# Design review: a nanobody against a U-box domain-containing protein

The target is a U-box domain-containing protein from Mesangiospermae, the large group of flowering plants; the sequence may be one domain of it.

Target: MVDEALAILAILASHHEGRAAIGQADTIPVLLEVIRTGSPRNRENAAAILWSLCTSNLEQLKIAKDFGAEEALKDLSETGTDRAKRKAGSILELLQQLEVKEDAVSLSSL

Starting nanobody: EVQLVESGGGLVQPGGSLRLSCVGSGRFFSLFFTGWYRQAPGQEPEFLARIFSDGSTNYADSVKGRFTISRDLAKSTVYLQMDYLKPEDTAVYYCNAFDVETEKRAWGQGTQVTVSS

Structure prediction before any mutation:
């Protein structure tokens, strides 16, 4: 059931019109709940869908932050599959950019 | 992969103004944000301003009210308007962007701004 729902959401998230529809249906809280408590594969897939939604629409990133995405993704970045950890890190970087604070970037590495 | 090129730096007197440009090549529309940083010799890099894909902006408190970030999507360019410049603004100014497709930051080479009487 959850695996099938995630597969359908992944297909919708691959298309612009599908991403808009997913964002309107309160999908973010569901994805975050799967990230918190799902199987390793389900957590990985939910993070990939969350990435697609957040990068296509800044408002989705803000909604994810409001629903506690930072805490859930920090946990995923420590406990998930290798692929889930990488995706969690990418989403966490975007969430940090919503803050006014200077991000931890070294220009000497240029 | 996106490449960024800064321009518009130079020598200006205190109280003067400069406008920096950051021109992107490649998939400019895939950039989630573009921002400006500066680094003076012996100092840590300092965030200045950021503009997101939806046009919203963030500013560091140190430059709020004096610096304005803006963009021209048709020209693939992000600007930093700097007003009321002070000697403390002397630094190399870098633009930076986040490319959604590569999931990596892209940096420009930097442009020197010198504020001196």

The structures and effects described here are computed by a structural model, not measured; they are likely, but nobody has verified them. Both chains are numbered sequentially.

## CDR2 and CDR3 around W51, L58 and Q97

The first variant makes three changes to the starting design: D54L in CDR2, with V100A and R105V in CDR3. In the incumbent, the binder's D54 lies against the target's L58, and its V100 touches W51 and T55. Its R105 forms salt bridges with E93 and D103 and a hydrogen bond to Q97. Predicted affinity decreases by a large margin, so the starting design remains the incumbent. The model finds no dependable placement, and new contacts cannot be read. One likely factor is that valine's side chain can form neither a salt bridge nor a hydrogen bond, but the three changes are not separated.

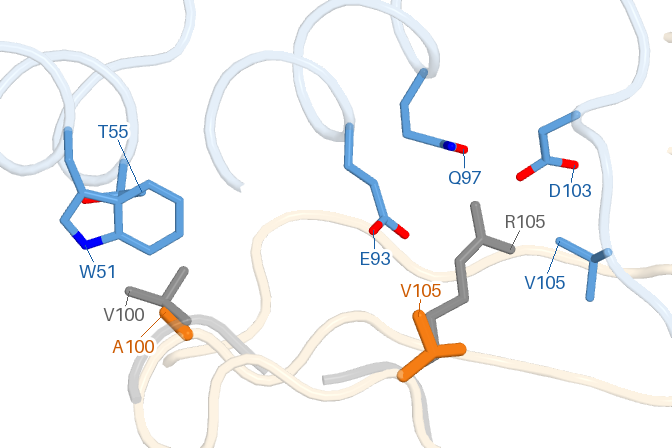
Close-up of V100A and R105V laid onto the earlier design's pose, with old side chains in gray, new ones in orange and the target's W51, T55, E93, Q97, D103 and V105 in blue. Here and below, any dashes link polar atoms that lie close in one sampled model; some don't hold up in repeat predictions, and the text doesn't count them.

The next variant combines L31I in CDR1 with R50N and S53N in CDR2. The binder's L31 and S53 have no steady contact with the target. R50 is busy: it lies against Q97, hydrogen-bonds to that residue and to the backbone of Q97 and E99, and forms a salt bridge with D103. This combination is predicted to improve binding plainly and becomes the incumbent. N50 keeps its hydrogen bonds to Q97 and the Q97 backbone but gives up E99 and D103. Elsewhere, the binder's F33 gains contact with L94, and Y37 gains a hydrogen bond to Q97. Asparagine, small and polar, may be enough to serve Q97, though I31 and N53 arrive with it and still show no steady contact.

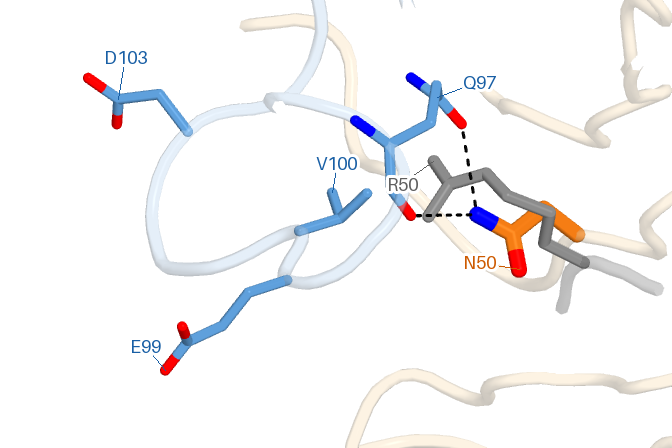
Close-up of R50N with the target's Q97, E99, V100 and D103.

## The aromatic side chains of CDR1 and CDR2

Three phenylalanines change together in this variant: F32P+F33V+F52I. The binder's F32 touches the target's T55, L58, L61 and L94; F33 touches L94 and Q97; F52 touches L58, Q97 and L98. The variant is expected to hurt binding badly, and the incumbent stays. No trustworthy pose emerges to show what the new side chains do. A probable reason is that three aromatic rings give way to smaller side chains, which can cover less of the target's hydrophobic surface.

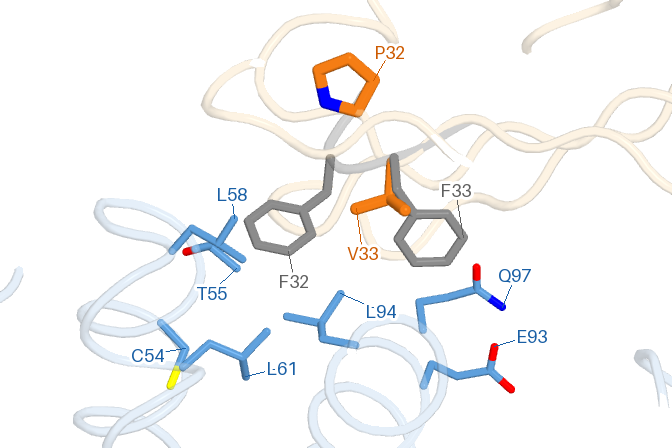
Close-up of F32P and F33V laid onto the earlier design's pose, with the target's C54, T55, L58, L61, E93, L94 and Q97.

## CDR3 beside W51 and E93

Here the variant is N58K+F98M+R105Q. The binder's N58 only grazes the target's Q97 and L98, F98 touches W51, E93 and L94, and R105 forms a salt bridge with E93. Predicted affinity is essentially unchanged, and the incumbent is kept. The binder shifts on the target. K58 hydrogen-bonds to the backbone of L98, M98 keeps E93 and L94 but loses W51, and Q105 hydrogen-bonds to E93. The binder's F32 reaches N57, N53 hydrogen-bonds to the backbone of T55, and E103 touches K87; against that, F33 loses L94, Y37 loses V105 and Q39 loses L107. These gains and losses may roughly cancel.

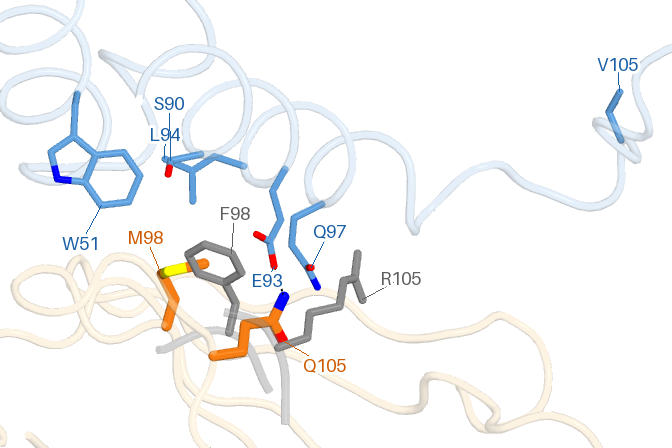
Close-up of F98M and R105Q with the target's W51, S90, E93, L94, Q97 and V105.

The following variant has the same two CDR3 changes with a different partner: S30R+F98M+R105Q. The binder's S30 makes no steady contact, while F98 and R105 start from the contacts just described. The modelled interaction gets plainly stronger, and this variant becomes the incumbent. M98 now keeps W51, E93 and L94, and Q105 hydrogen-bonds to E93. F32 adds C54. E103 adds contact with K87, and its backbone hydrogen-bonds to S90 in place of its side chain. Q39 loses L107. R30 still has no steady contact, so the contacts do not explain what it contributes. Methionine and glutamine appear compatible with this site, but the previous variant suggests that the pair alone does not guarantee a gain.

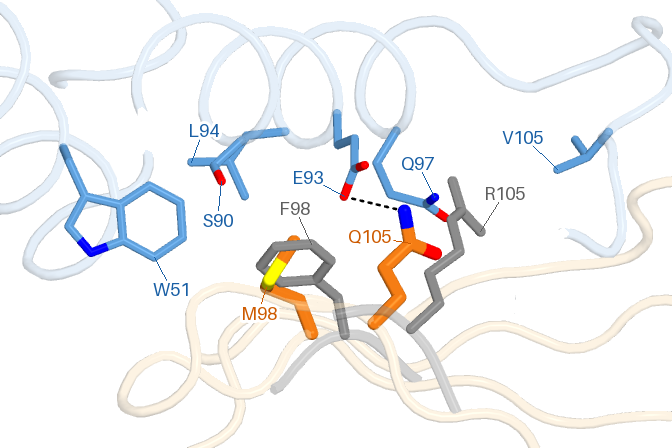
Close-up of F98M and R105Q, this time from the variant with S30R, with the target's W51, S90, E93, L94, Q97 and V105.

## F32 and F33 with CDR3

This variant carries F32Q+F33L+Q105Y. In the incumbent, the binder's F32 touches the target's C54, T55, L58, L61 and L94, F33 touches L94 and Q97, and Q105 hydrogen-bonds to E93. The changes are predicted to impair binding, plainly though not drastically, and the incumbent stands. In a shifted pose, Q32 touches only W51, L33 touches T55 and L94, and Y105 touches and hydrogen-bonds to S90. The binder's F47 trades the target's V100 for Q97, F52 trades Q97 for T55 and N57, and D54 loses L58. Polar glutamine is probably a poor match for the largely hydrophobic patch that F32 covers.

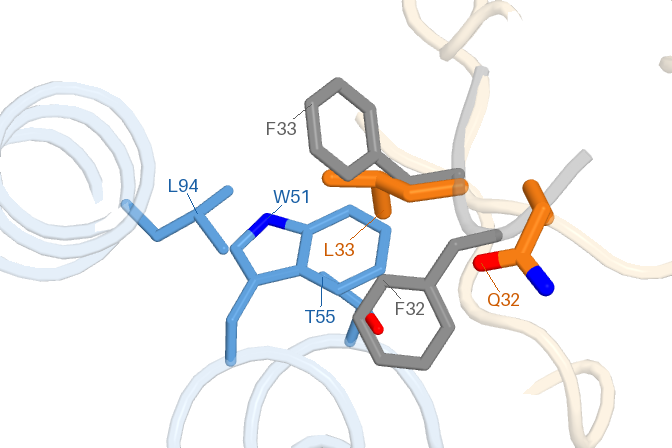
Close-up of F32Q and F33L, with the old binder laid onto the new pose, and the target's W51, T55 and L94.

Next comes F32S+N50L+E103S, one change in each CDR. F32 has the broad contacts given above. The binder's N50 hydrogen-bonds to the target's Q97 and to its backbone, and E103 touches W51 and K87, forms a salt bridge with K87 and hydrogen-bonds to S90 through its own backbone. The predicted loss is large, and the incumbent is unchanged. The model does not commit to a pose. Serine at 103 has no negative charge to offer K87, which may contribute, but so may the other two changes.

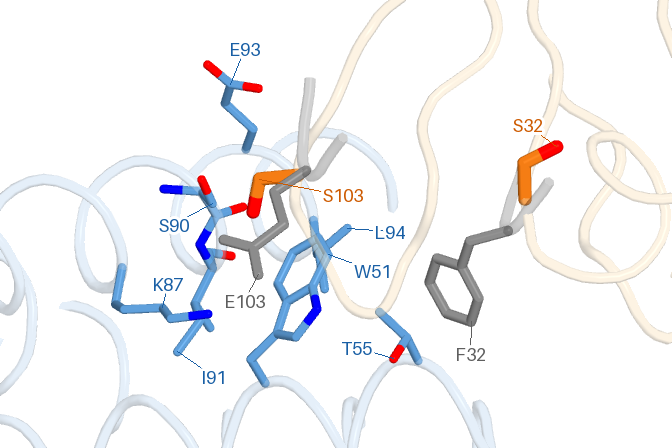
Close-up of F32S and E103S laid onto the earlier design's pose, with the target's W51, T55, K87, S90, I91, E93 and L94.

## CDR2 along L58, Q97 and L98

N50D+F52R+S56Y places all its changes in CDR2. The binder's N50 hydrogen-bonds to the target's Q97 and its backbone, F52 touches L58, Q97 and L98, and S56 just brushes L58. Binding is expected to suffer greatly, leaving the incumbent in place. The new arrangement is too uncertain to describe. A charged arginine is likely to sit poorly where F52 meets two leucines, though D50 and Y56 are not ruled out as causes.

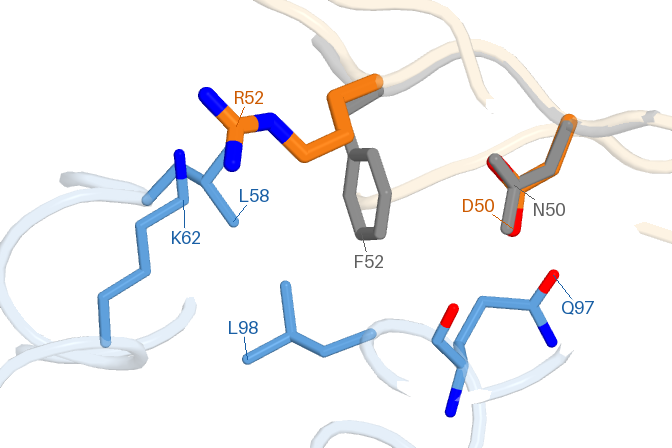
Close-up of N50D and F52R laid onto the earlier design's pose, with the target's L58, K62, Q97 and L98.

The variant F33P+N53D+D54K spans CDR1 and CDR2. The binder's F33 touches the target's L94 and Q97, N53 comes only marginally near T55, and D54 lies against L58. Again the modelled interaction gets much weaker, and the incumbent is retained. With no reliable pose, the replacements have no readable contacts. Proline lacks the aromatic ring that F33 sets against L94, which is one plausible reason among three untested ones.

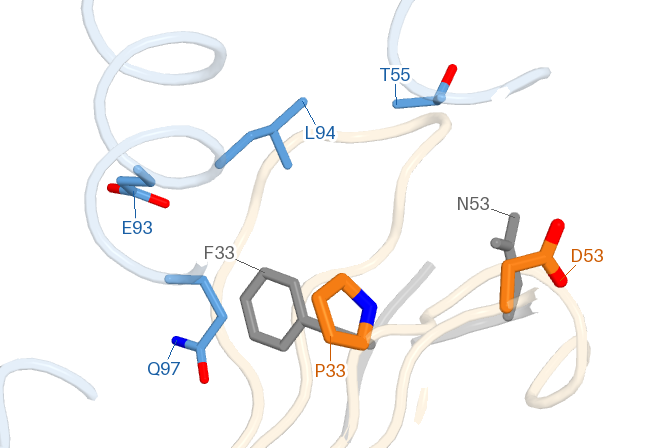
Close-up of F33P and N53D laid onto the earlier design's pose, with the target's T55, E93, L94 and Q97.

## F32 and F33 with the neighbouring loops

In F32I+F33N+Y59F, both CDR1 phenylalanines change along with a CDR2 tyrosine that has no steady target contact. The binder's F32 begins with C54, T55, L58, L61 and L94, and F33 with L94 and Q97. A large drop in affinity is predicted, and the incumbent holds. The pose shifts: I32 has only a faint contact with T55, N33 keeps L94 but not Q97, and F59 skims K101. F47 gains Q97; F52 gains T55 and S56 but loses Q97; D54 loses L58, and the binder's V100 loses T55. Isoleucine, smaller and not aromatic, probably cannot cover the surface that F32 does.

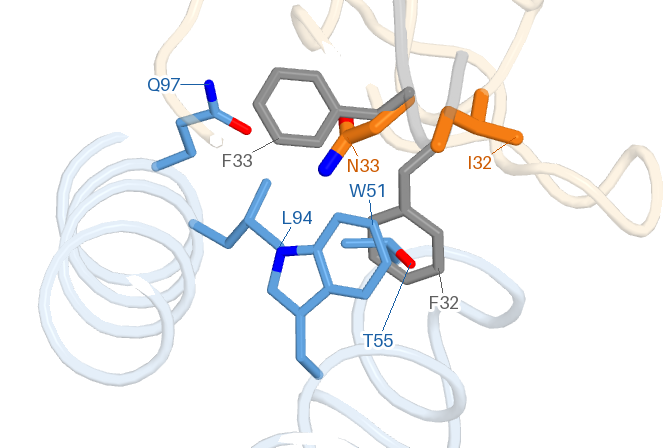
Close-up of F32I and F33N, with the old binder laid onto the new pose, and the target's W51, T55, L94 and Q97.

Another variant joins F33N+N50F+F52A. The binder's F33 touches the target's L94 and Q97, N50 hydrogen-bonds to Q97 and its backbone, and F52 touches L58, Q97 and L98. The combination is predicted to impair binding severely, so the incumbent carries on. The model offers no firm placement. Alanine is likely too small to replace F52 against L58 and L98, but its share of the loss is unknown.

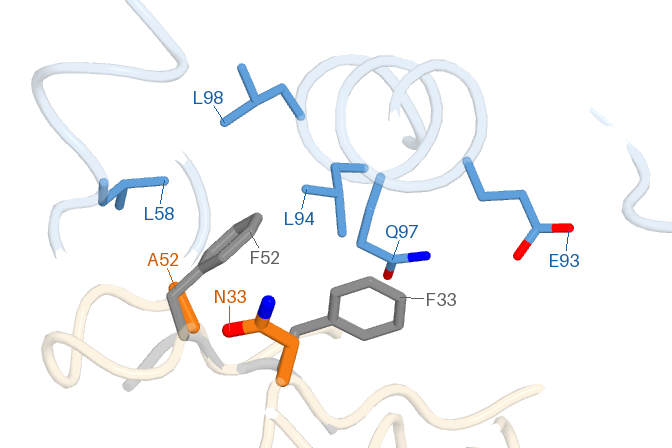
Close-up of F33N and F52A laid onto the earlier design's pose, with the target's L58, E93, L94, Q97 and L98.

F32M+N58Q+M98I touches all three CDRs. F32 has its usual five contacts, the binder's N58 merely grazes the target's K101, and M98 touches W51, E93 and L94. Predicted affinity decreases sharply, and the incumbent remains. The binder adopts a different pose. M32 has no steady contact and I98 keeps only W51, while Q58 touches L58 and L98 and hydrogen-bonds to the backbone of Q97. The new contacts at 58 apparently do not make up for the hydrophobic contact lost at 32 and 98.

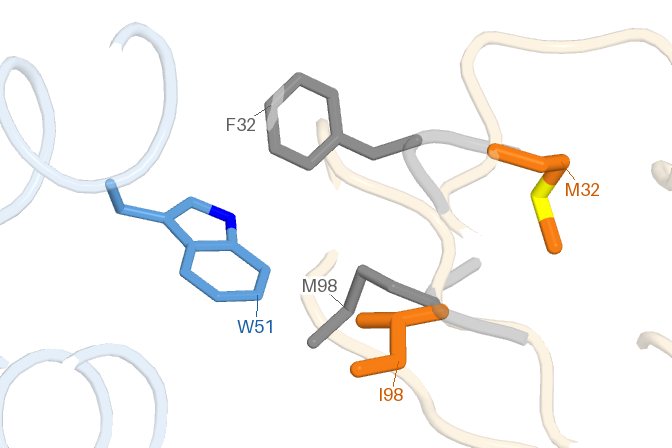
Close-up of F32M and M98I, with the old binder laid onto the new pose, and the target's W51.

## Q97, K87 and the loops that meet them

This variant is F29D+N50R+M98L. The binder's F29 has no steady contact, N50 hydrogen-bonds to the target's Q97 and its backbone, and M98 touches W51, E93 and L94. Binding is expected to be hurt heavily, and the incumbent stays. R50 keeps both hydrogen bonds and adds contact with Q97, while L98 retains only L94. E103 regains its side-chain hydrogen bond and contact with S90 but loses its backbone one; F33 loses L94, and Y37 loses its hydrogen bond to Q97. The contacts do not fully explain so large a drop, especially as D29 still touches nothing steadily.

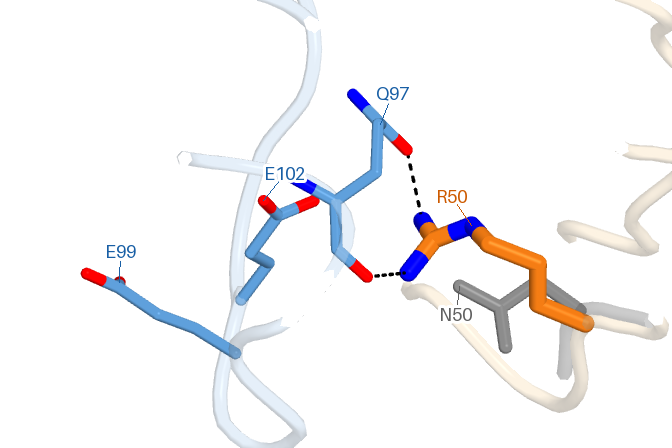
Close-up of N50R with the target's Q97, E99 and E102.

Now F32L+V100H+E103Y. F32 covers C54, T55, L58, L61 and L94; the binder's V100 touches W51 and T55; E103 touches W51, pairs with K87 by charge and contact, and hydrogen-bonds to S90 through its backbone. The variant is predicted to bind far less well, and the incumbent is kept. Its pose is unresolved. Tyrosine cannot supply the negative charge that E103 presents to K87, a likely but not isolated part of the loss.

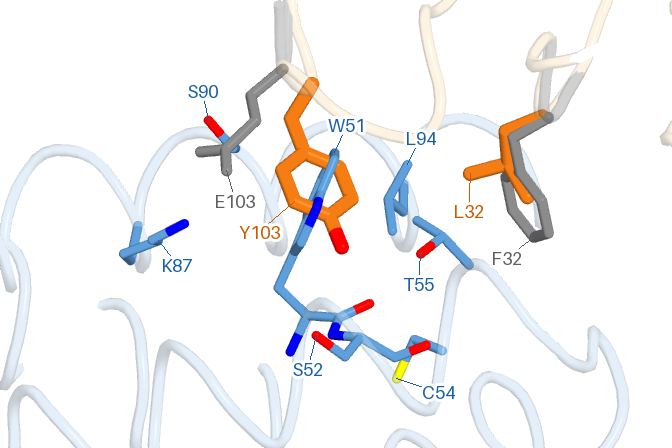
Close-up of F32L and E103Y laid onto the earlier design's pose, with the target's W51, S52, C54, T55, K87, S90 and L94.

F33L+Y59T+E103D keeps a negative charge at 103. The binder's F33 touches L94 and Q97, Y59 has no steady contact, and E103 has the W51, K87 and S90 contacts above. Even so, the modelled interaction gets much weaker, and the incumbent does not change. D103 forms salt bridges with both R86 and K87 but loses W51 and S90. L33 keeps only L94, and T59 glances off K101. In the shifted pose F47 gains Q97, F52 gains T55 and S56, and F32 loses C54, L58 and L61. Charge at 103 is apparently not enough when so much hydrophobic contact disappears.

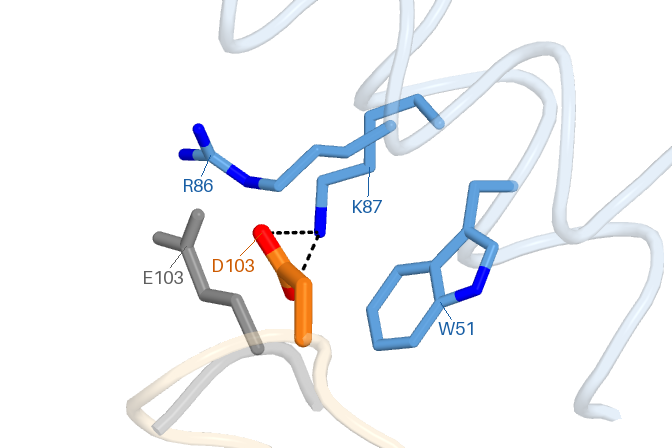
Close-up of E103D, with the old binder laid onto the new pose, and the target's W51, R86 and K87.

## CDR1 with CDR2 and CDR3

The variant F32Y+N50R+N58G retains an aromatic ring at 32. The binder's F32 has its five contacts, N50 hydrogen-bonds to the target's Q97 and its backbone, and N58 grazes K101. A large loss of affinity is predicted, with the incumbent unmoved. No settled pose is available. Tyrosine's added polar group may be unwelcome near L58, L61 and L94, though R50 and G58 could equally be involved.

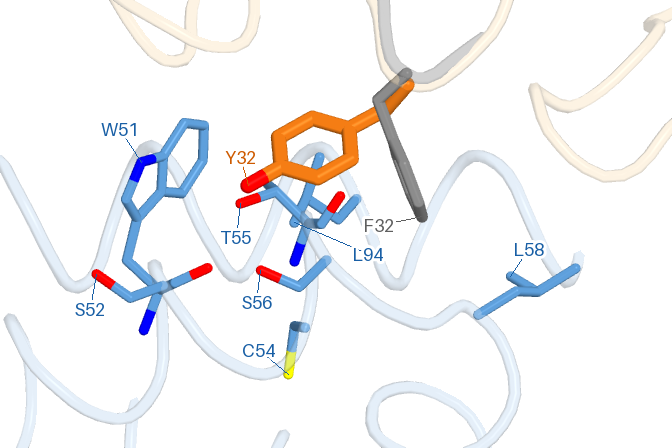
Close-up of F32Y laid onto the earlier design's pose, with the target's W51, S52, C54, T55, S56, L58 and L94.

F32I+N53V+D54I makes the surface of CDR1 and CDR2 more aliphatic. F32 again starts with five contacts, the binder's N53 hardly meets T55, and D54 lies against L58. These changes are expected to hurt binding strongly, and the incumbent survives. The model shows no dependable contacts. Isoleucine at 54 might seem a good partner for L58, so the old contacts do not explain the full result; the smaller side chain at 32 is a more plausible factor.

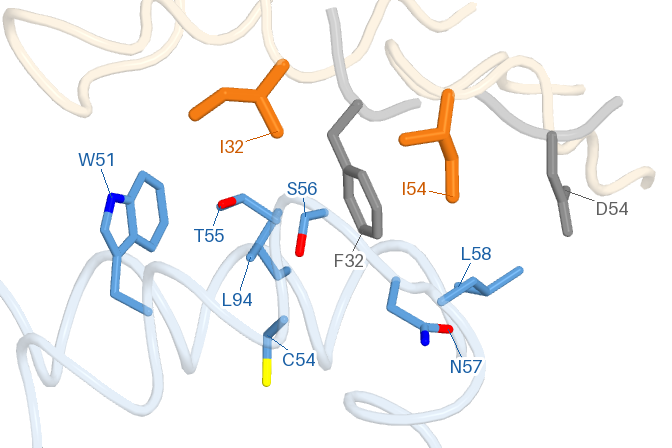
Close-up of F32I and D54I with the target's W51, C54, T55, S56, N57, L58 and L94.

F33H+N50H+E103L alters one position in each CDR. The binder's F33 touches L94 and Q97, N50 hydrogen-bonds to Q97 and its backbone, and E103 reaches W51, K87 and S90. Predicted affinity falls far below the incumbent's, which is therefore retained. The pose is too unsure to interpret. Leucine has no charge with which to answer K87, a probable contribution alongside the two histidines.

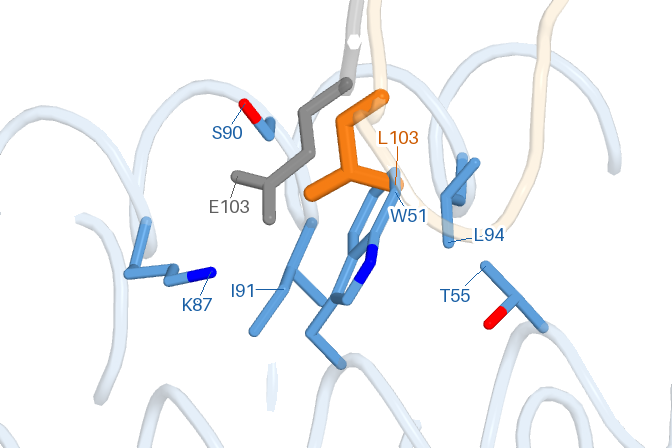
Close-up of E103L laid onto the earlier design's pose, with the target's W51, T55, K87, S90, I91 and L94.

With F33P+F52P+V100A, all three replaced residues are hydrophobic. The binder's F33 touches L94 and Q97, F52 touches L58, Q97 and L98, and V100 touches W51 and T55. The variant is predicted to impair binding by a wide margin, and the incumbent keeps its place. No pose can be trusted. The loss of two aromatic rings probably matters, but V100A is not tested apart from it.

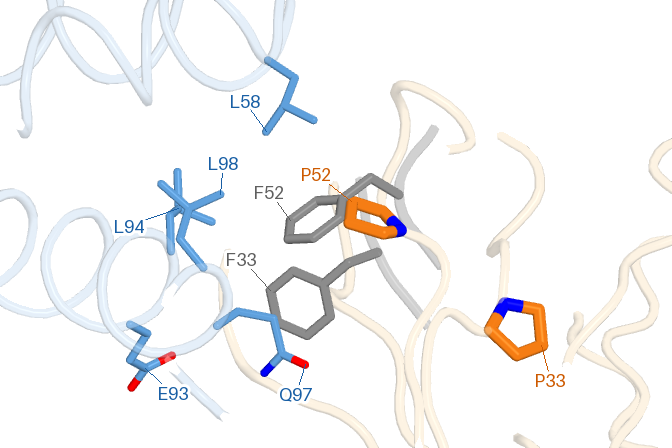
Close-up of F33P and F52P laid onto the earlier design's pose, with the target's L58, E93, L94, Q97 and L98.

## The final design

The overall best is the variant with S30R+F98M+R105Q, built on L31I+R50N+S53N. Its predicted improvement over the starting design is large, but its modelled interface is only moderately certain.

Final nanobody: EVQLVESGGGLVQPGGSLRLSCVGSGRFFRIFFTGWYRQAPGQEPEFLANIFNDGSTNYADSVKGRFTISRDLAKSTVYLQMDYLKPEDTAVYYCNAMDVETEKQAWGQGTQVTVSS

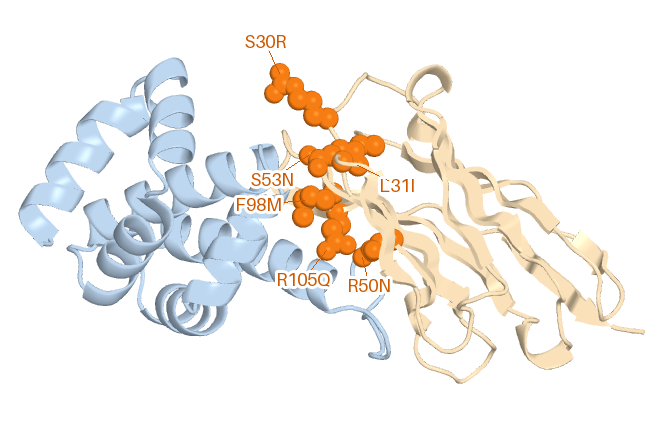
The whole final complex, with the target in pale blue, the binder in pale orange and the side chains that differ from the start as orange spheres.

## What this target wants from a binder

The predictions favor an aromatic, hydrophobic core. Phenylalanine at binder position 32 covers C54, T55, L58, L61 and L94, and every replacement tried there accompanies a predicted loss, including leucine, methionine and tyrosine. F33, against L94 and Q97, and F52, against L58, Q97 and L98, follow the same pattern. No change at these positions is tested alone, so the pattern is suggestive rather than proven.

At position 50, facing Q97, a small, neutral, polar asparagine is favored; larger, charged or hydrophobic replacements all appear in weaker variants. In CDR3, methionine at 98 suits W51, E93 and L94 better than isoleucine or leucine seem to, and glutamine at 105 can hydrogen-bond to E93. V100 is best left alone, as is E103: its charge answers K87, yet aspartate's result suggests that length and the contact with W51 may matter too.

D54 is also worth keeping, since leucine, lysine and isoleucine all coincide with large predicted losses, for reasons the contacts leave unclear. What to avoid is trimming the phenylalanines, placing charge or extra polarity among the leucines, and removing the negative charge near K87. One open question is the binder's D61, which sits close to the target's E102 with the same charge and is never varied. Testing single changes would show which of these lessons stand on their own.